The target is a BON domain-containing protein from Gammaproteobacteria bacterium SG8_31, possibly just one domain of it. The binding site spans a helix, neighbouring strands and their loops. No binding was measured: all structures and outcomes here are computed predictions.

Target sequence: MDEGEGDVDATWASSYSSTDEDSELARRIGHRLEADPALEKEDLHVQVRRGVVTLKGEVTDIQTLDRAVQTAAGVEGVRRVVSKLTVEVSPS

Starting binder, an antibody Fv: VH: EVKLLESGPGLVAPSESLSITCTISGFSLTNSIVSWIRQPPGKGLEWLGVIYTNGGKDFNSLFKSRLSITRDNSKSQVFLEMDSLQTDDTAMYYCAKYIQSLNSEYWGQGTSVTVSS VL: EIVMTQSPKFMSTSIGDRVNITCKATQNVDDEVTWYQQKPGQSPQALIFLASRRFTGVPARFTGSGSGTDFTLTINNVKSEDLADYFCLQEYYPPFTFGSGTKLEIK

Folding the sequences together gives this model.
Amino acid sequence: MDEGEGDVDATWASSYSSTDEDSELARRIGHRLEADPALEKEDLHVQVRRGVVTLKGEVTDIQTLDRAVQTAAGVEGVRRVVSKLTVEVSPS
Amino acid sequence: EVKLLESGPGLVAPSESLSITCTISGFSLTNSIVSWIRQPPGKGLEWLGVIYTNGGKDFNSLFKSRLSITRDNSKSQVFLEMDSLQTDDTAMYYCAKYIQSLNSEYWGQGTSVTVSS
Amino acid sequence: EIVMTQSPKFMSTSIGDRVNITCKATQNVDDEVTWYQQKPGQSPQALIFLASRRFTGVPARFTGSGSGTDFTLTINNVKSEDLADYFCLQEYYPPFTFGSGTKLEIK
Repeated sequence: MDEGEGDVDATWASSYSSTDEDSELARRIGHRLEADPALEKEDLHVQVRRGVVTLKGEVTDIQTLDRAVQTAAGVEGVRRVVSKLTVEVSPS
Repeated sequence: EVKLLESGPGLVAPSESLSITCTISGFSLTNSIVSWIRQPPGKGLEWLGVIYTNGGKDFNSLFKSRLSITRDNSKSQVFLEMDSLQTDDTAMYYCAKYIQSLNSEYWGQGTSVTVSS
Repeated sequence: EIVMTQSPKFMSTSIGDRVNITCKATQNVDDEVTWYQQKPGQSPQALIFLASRRFTGVPARFTGSGSGTDFTLTINNVKSEDLADYFCLQEYYPPFTFGSGTKLEIK
């Protein structure tokens, strides 16, 4: 079962919150990230504490990293996004 | 690369208003958060307020009725306005930008404001 | 408001030493503490956020620790360029408040 328009129930164990407000915000952020076609296949993890959002995962490139951060930062109730995202290094 | 520059009036008479502009330049891959901080001569740092990426704001309650923070993204500018200045508002005023995608924070060089008759 | 009591106010140290600077909050601030360095004649520069996370580009010899009310900035292998004032900031509850600062001098 999905949360919201695509991923309501996709909250996983590492999504971490100390209040009901943090849990609701984490769900909204997760939904936005999973609903975005550029981000939906990325393995992204969301933690929220008093409006401070930590994003973890590996993303394809810097533009995708910035897009993930910007999506989370735009959600009402977010104060700050802390990036623990890494960019996948292509062997060449 | 990222640069912040504060521009203010320099000298302000008591009871008058202060307006400071923070102009932000340089390439950035991320949205940012802008804070205002001041430092009275020879003293420590005092937080004034912040404007978040989503337009939300927090203010120092000691100044809340006197402070306004606004942003014009098209000009890459953030504005601090403070009313009813007194001599103890004399300080160096800074803007600071936190760039969330980079986990980086940049400060302007500061602008000196003196409140004197 | 939340008071951040910073100590020591002054510290004199030698190159290569390890330095600890502490901040104590009057109430719980979780991990929402930021550490700053202000070199003479310069604007502050951010070192550590969320008590223990280094900002991008900050040397690994700067580390932060603590949670709740007690926080420590540690400078390992002190270098001459570390001569500065150091400040903590709590960003848990407005007004956000700075510690009074620690002046670090190099012998």

Binder residues are prefixed H: (heavy chain) or L: (light chain) and numbered sequentially along each chain. Unprefixed residues are the target's. The starting design is the first running best.

What would you expect from changing H:Asn54 to Gln? This CDR-H2 asparagine hydrogen-bonds to the backbone of Val75 and Val78.

Result: Expect much weaker binding. No reliable pose emerges. Glutamine keeps the amide but is a carbon longer, probably overshooting the loop's backbone groups.

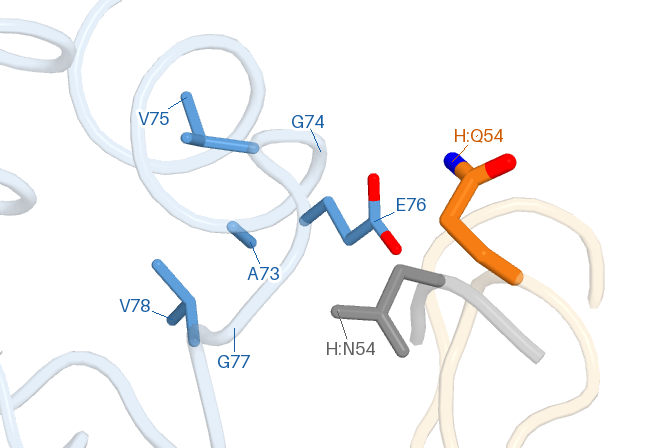
H:Asn54 to Gln, overlaid on the earlier pose near Val75 and Val78, with the old side chain gray, the new orange and the target blue. Here and below, any dashes link polar atoms that lie close in one sampled model; the discussion ignores those that don't recur across predictions.

How does H:Ser101 to Lys alter recognition? This CDR-H3 serine hydrogen-bonds to Asp66 on the helix.

Result: Predicted recognition worsens sharply, and the binder's placement becomes uncertain. Lysine could complement the aspartate's charge, but may be too long for the space.

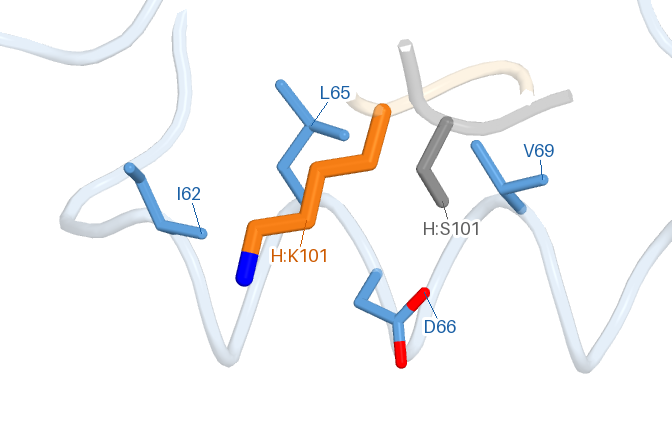
H:Ser101 to Lys, overlaid on the earlier pose near Asp66.

Is L:Glu32 to Tyr better or worse than the running best? This CDR-L1 glutamate forms salt bridges with Arg50 and Arg79.

Result: Far worse in the prediction, with no dependable pose. A neutral ring presumably cannot replace a negative charge between arginines.

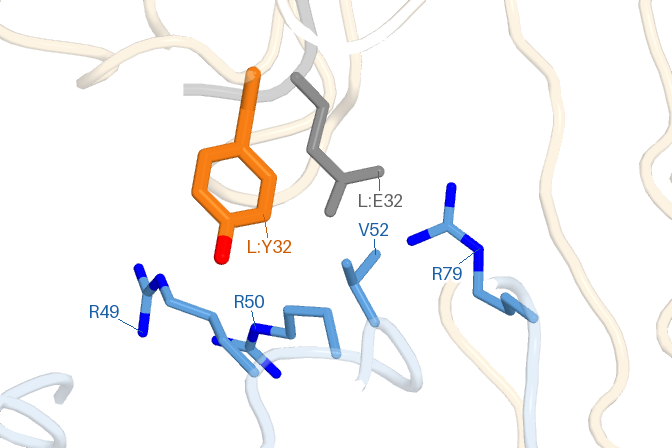
L:Glu32 to Tyr, with Arg50 and Arg79.

What do H:Gln100 to Gly, H:Ser101 to Ile and L:Glu91 to Arg together do to binding? The glutamine rests against Val81 and hydrogen-bonds to its backbone, the serine bonds to Asp66, and the CDR-L3 glutamate pairs with Arg80.

Result: They greatly weaken predicted binding and leave the pose unresolved. Polar partners disappear and a positive charge would face Arg80, but the changes' effects cannot be separated.

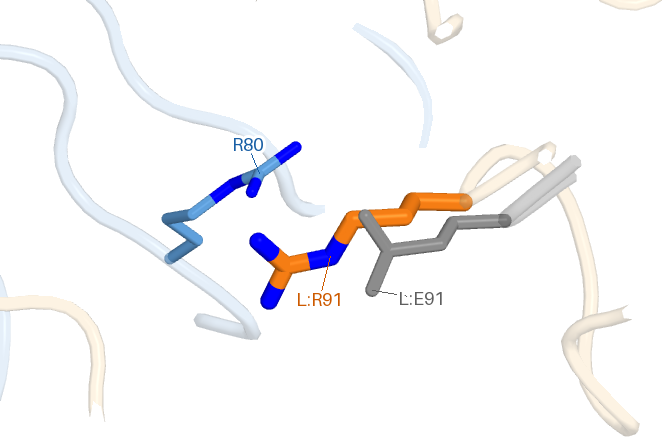
L:Glu91 to Arg, overlaid on the earlier pose near Arg80.

Could H:Ser28 to Leu, H:Asn31 to Arg and H:Leu102 to Phe together boost binding? In CDR-H1, H:Asn31 lies against Gln70. The other two have no consistent target contact.

Result: Yes, predicted binding rises, and this becomes the running best. H:Arg31 touches Gln70 and bonds to it through its own backbone, H:Phe102 reaches Ile62, and H:Leu28 stays out of contact. The pose shifts: L:Arg53 gains a hydrogen bond to the Ser83 backbone, while the L:Asp31–Arg49 and L:Glu32–Arg50 salt bridges and the L:Phe49–Val82 contact go. Added hydrophobic packing may help, though no single change can be credited.

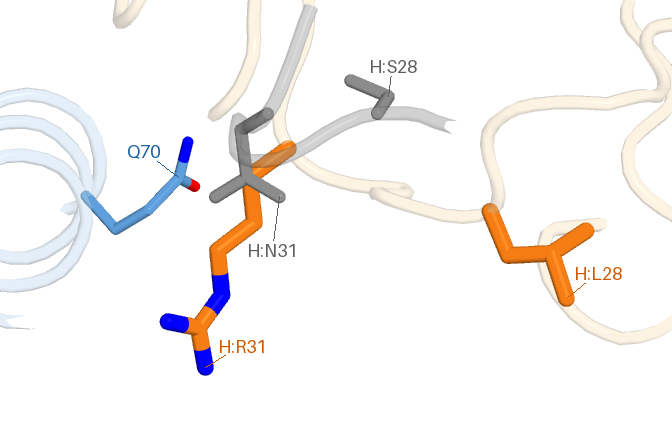
H:Asn31 to Arg and H:Ser28 to Leu, with Gln70.

If only improvements are worth ordering, does L:Tyr92 to Ala qualify? This CDR-L3 ring leans on Arg49 and Arg50.

Result: It qualifies; predicted binding goes up, and the change is kept. The alanine's backbone hydrogen-bonds to Arg50, L:Asp30 and L:Glu32 gain salt bridges to Arg50, and the L:Glu91 backbone bonds to Arg79. Removing the ring may ease access to the arginines in this design.

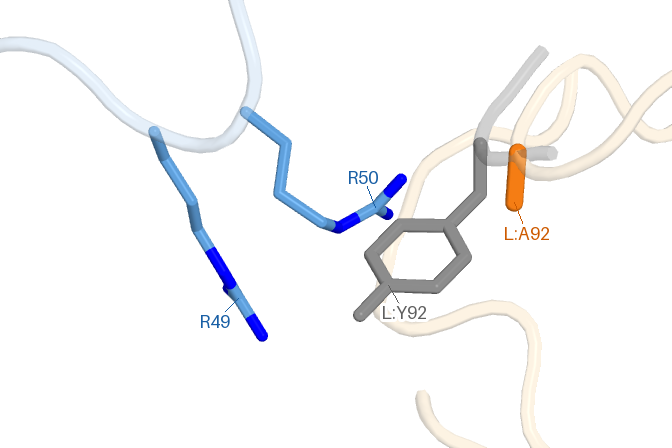
L:Tyr92 to Ala, with Arg49 and Arg50.

What would you expect from L:Phe96 to Tyr? This CDR-L3 phenylalanine only grazes Arg79.

Result: Expect roughly unchanged binding, so the running best stands. The new hydroxyl hydrogen-bonds to Arg79, perhaps merely repaying the cost of displacing water.

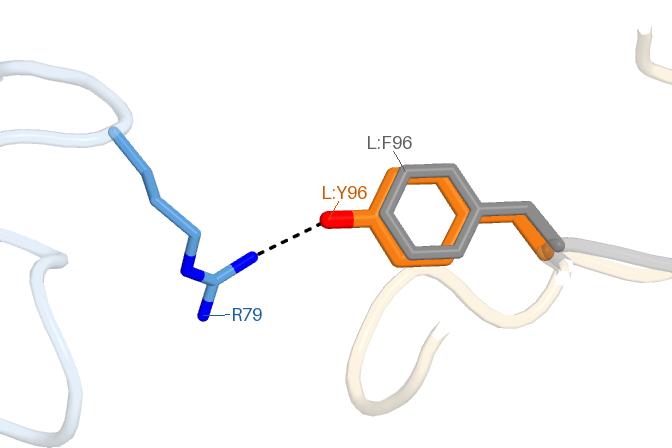
L:Phe96 to Tyr, with Arg79.

How does H:Ser32 to Gly alter recognition? This CDR-H1 serine makes no lasting target contact.

Result: Predicted recognition improves, giving a new running best. Glycine makes no lasting contact either, and L:Asp30 stops resting against Arg49. The contacts do not explain the gain.

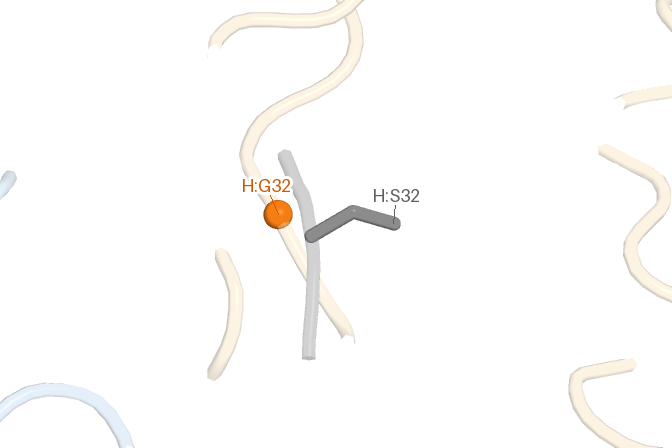
H:Ser32 to Gly, with no target residue close enough to draw.

Is the combination of H:Ile33 to Val, H:Tyr52 to Asp and H:Asn103 to Ala better or worse? The isoleucine lies against Arg80, the tyrosine against Arg79, and the asparagine hydrogen-bonds to the Ser83 backbone.

Result: Much worse as modelled, with no trustworthy pose. Lost packing and a lost hydrogen bond plausibly outweigh any attraction between the aspartate and Arg79, though individual contributions are unknown.

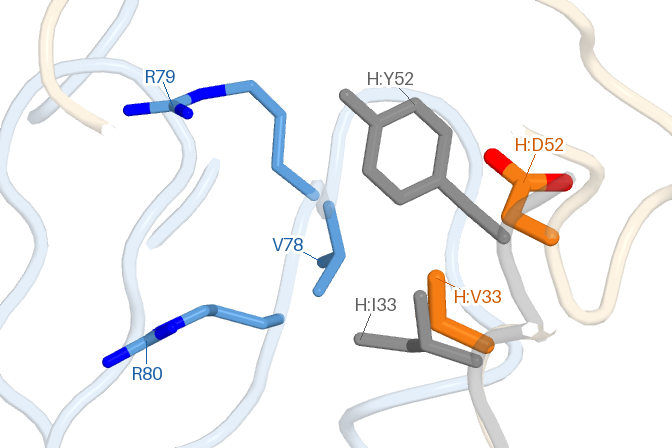
H:Tyr52 to Asp and H:Ile33 to Val, overlaid on the earlier pose near Arg79 and Arg80.

What does L:Phe49 to Glu do to binding? This framework residue brushes Arg80 and Val82.

Result: Nothing notable; predicted binding holds steady, and the change is dropped. Glutamate only skims Arg80. L:Asp30 regains contact with Arg49, and L:Arg53 leaves the like-charged Lys84. The position seems too peripheral to matter much.

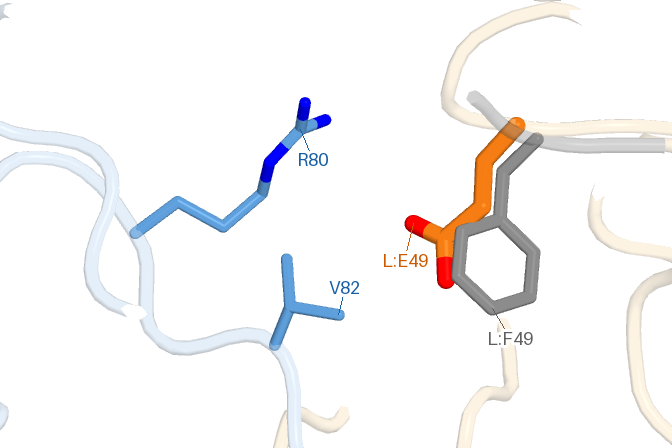
L:Phe49 to Glu, with Arg80 and Val82.

Could H:Ser101 to Leu boost binding? In the running best, the serine hydrogen-bonds to Asp66 and nestles against it and Val69.

Result: No, predicted binding falls steeply. Leucine touches Leu65 and Asp66 but cannot hydrogen-bond to the aspartate. The H:Arg31–Gln70 and H:Gln100–Val81 hydrogen bonds also go, although H:Thr30 gains one to Gln70. The extra bulk probably disturbs neighbouring contacts.

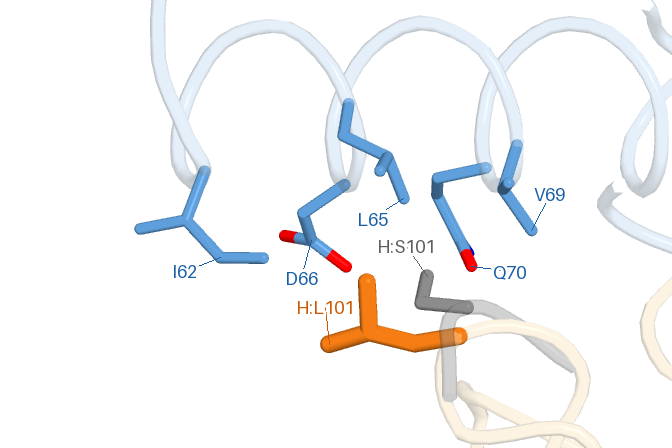
H:Ser101 to Leu, with Leu65, Asp66 and Val69.

Does H:Arg31 to Tyr qualify as an improvement? The arginine's backbone hydrogen-bonds to Gln70.

Result: It doesn't; predicted binding is flat, and arginine stays. Tyrosine keeps that bond, and L:Phe49 settles against Arg80. A backbone contact needs no particular side chain, which likely explains the tolerance.

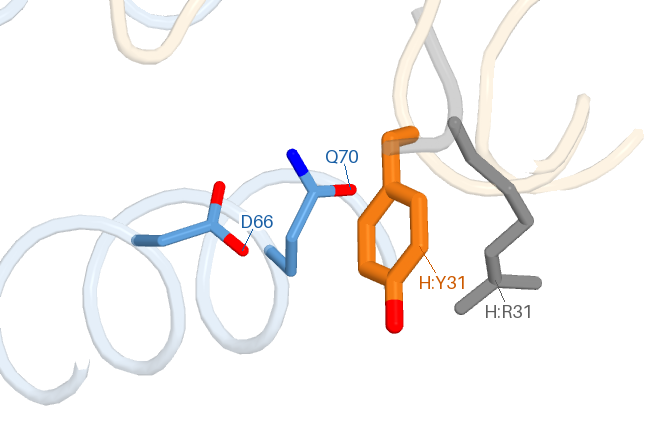
H:Arg31 to Tyr, with Asp66 and Gln70.

What would you expect from H:Arg31 to Asn, H:Ser101 to Arg and L:Glu32 to Trp together? These positions currently bond to Gln70, to Asp66, and to Arg50 and Arg79, respectively.

Result: Expect far weaker binding; no convincing pose is found. The changes are not isolated here, but a long cation at H:101 and an aromatic at L:32 each fared badly alone.

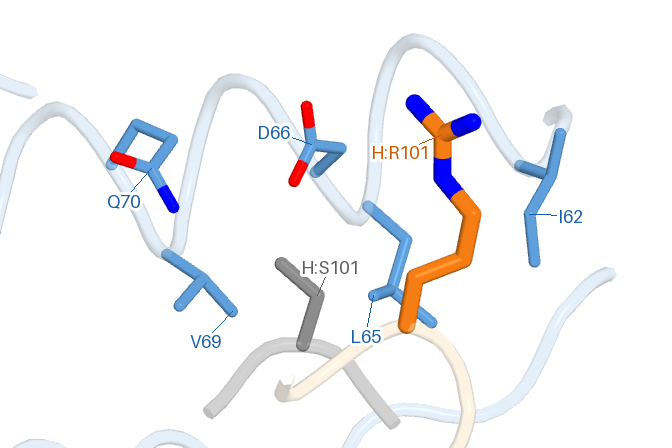
H:Ser101 to Arg, overlaid on the earlier pose near Asp66 and Val69.

How does H:Ser101 to Ile, on its own, alter recognition? The serine sits against Val69 and bonds to Asp66.

Result: Predicted recognition worsens greatly. Isoleucine contacts Leu65, Asp66 and Val69, but the same hydrogen bonds are lost and gained as with leucine. Hydrophobic contact apparently cannot substitute for a small hydroxyl here.

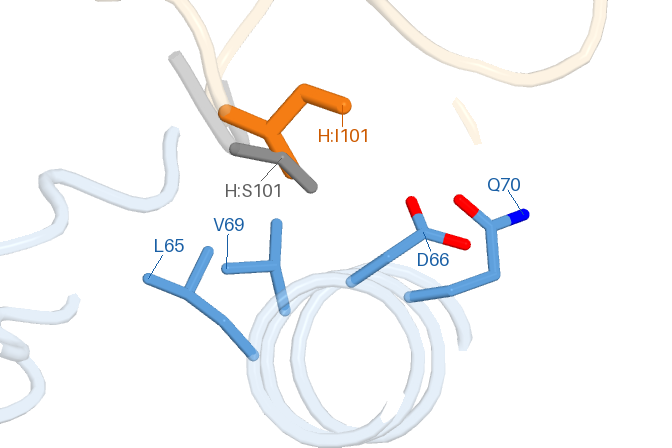
H:Ser101 to Ile, with Leu65, Asp66 and Val69.

Is H:Ile33 to Lys better or worse than the running best? This CDR-H1 isoleucine rests against Arg80.

Result: Far worse, by prediction. Lysine puts a positive charge beside Arg80, and repulsion is a likely cause. H:Arg31 loses its bond to Gln70, and H:Tyr98 replaces H:Gln100 in bonding to the Val81 backbone.

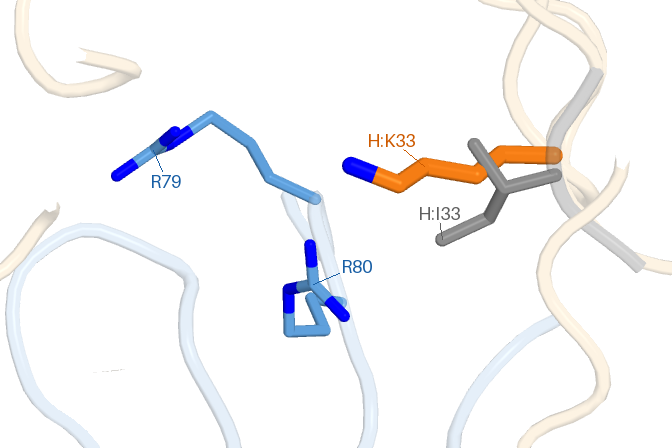
H:Ile33 to Lys, with Arg79 and Arg80.

What does H:Asn54 to Lys do to binding? The asparagine tucks against Gly74 and bonds to the backbone of Val75 and Val78.

Result: It severely weakens predicted binding, leaving no clear pose. As with glutamine, a longer side chain seems unable to reproduce asparagine's fit.

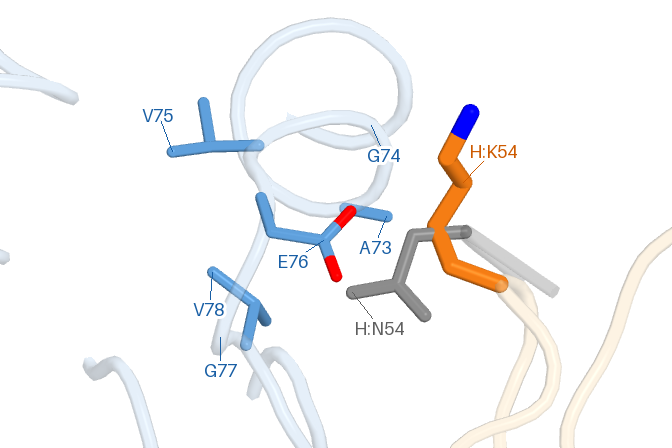
H:Asn54 to Lys, overlaid on the earlier pose near Gly74, Val75 and Val78.

Could L:Ala92 to Tyr boost binding? The alanine's backbone hydrogen-bonds to Arg50.

Result: No, predicted binding stays level, and alanine remains. Tyrosine keeps the bond and lies against Arg50, while L:Asp30 and L:Tyr93 lose their contacts with that arginine, perhaps an even trade. Alanine's earlier advantage, seen before H:Gly32 was present, may therefore be modest or context-dependent.

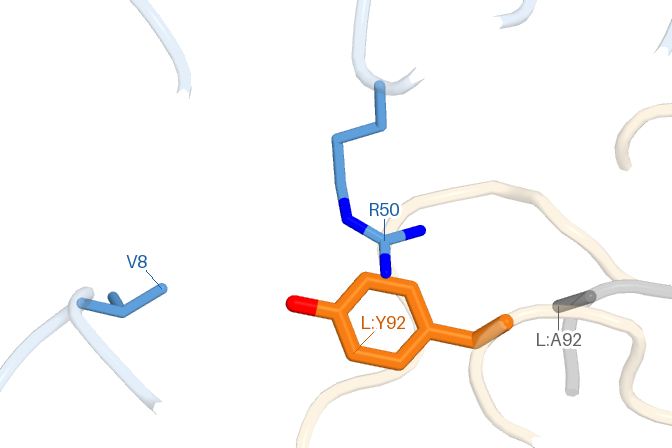
L:Ala92 to Tyr, with Val8 and Arg50.

The overall best carries H:Ser28 to Leu, H:Asn31 to Arg, H:Ser32 to Gly, H:Leu102 to Phe and L:Tyr92 to Ala. Its interface is confidently modelled, and it is predicted to bind far better than the start.

Final binder: VH: EVKLLESGPGLVAPSESLSITCTISGFLLTRGIVSWIRQPPGKGLEWLGVIYTNGGKDFNSLFKSRLSITRDNSKSQVFLEMDSLQTDDTAMYYCAKYIQSFNSEYWGQGTSVTVSS VL: EIVMTQSPKFMSTSIGDRVNITCKATQNVDDEVTWYQQKPGQSPQALIFLASRRFTGVPARFTGSGSGTDFTLTINNVKSEDLADYFCLQEAYPPFTFGSGTKLEIK

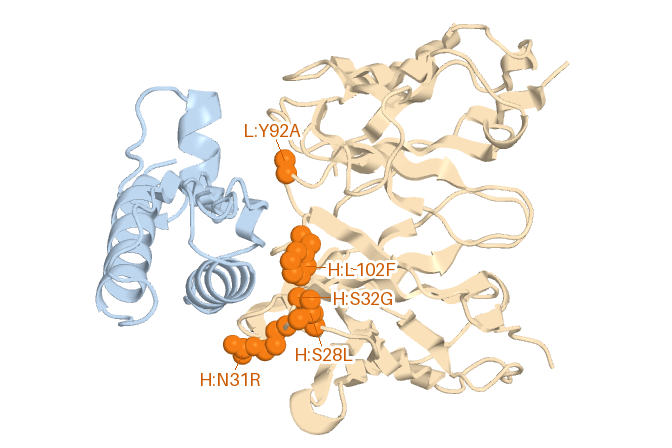
The final complex, with the target pale blue, the binder pale orange and changed side chains as orange spheres.

For this target, the predictions favor acidic side chains facing its arginines: L:Glu32 at Arg50 and Arg79, supported by L:Asp30, L:Asp31 and L:Glu91, which were not tested singly. They favor short polar residues in close-fitting spots, namely H:Ser101 at Asp66 and H:Asn54 at the Val75–Val78 backbone. Uncharged packing suits H:Ile33 against Arg80. The best model also has H:Tyr52 against Arg79, H:Phe102 against Ile62, and H:Gln100 and H:Asn103 bonding to the strand backbone, though their separate worth is unknown. Glycine is favored at H:32, while H:31, L:49, L:92 and L:96 tolerate the alternatives tried singly on the later designs. The predictions argue against larger side chains at H:54 and H:101, aromatics at L:32, and positive charge beside Arg80.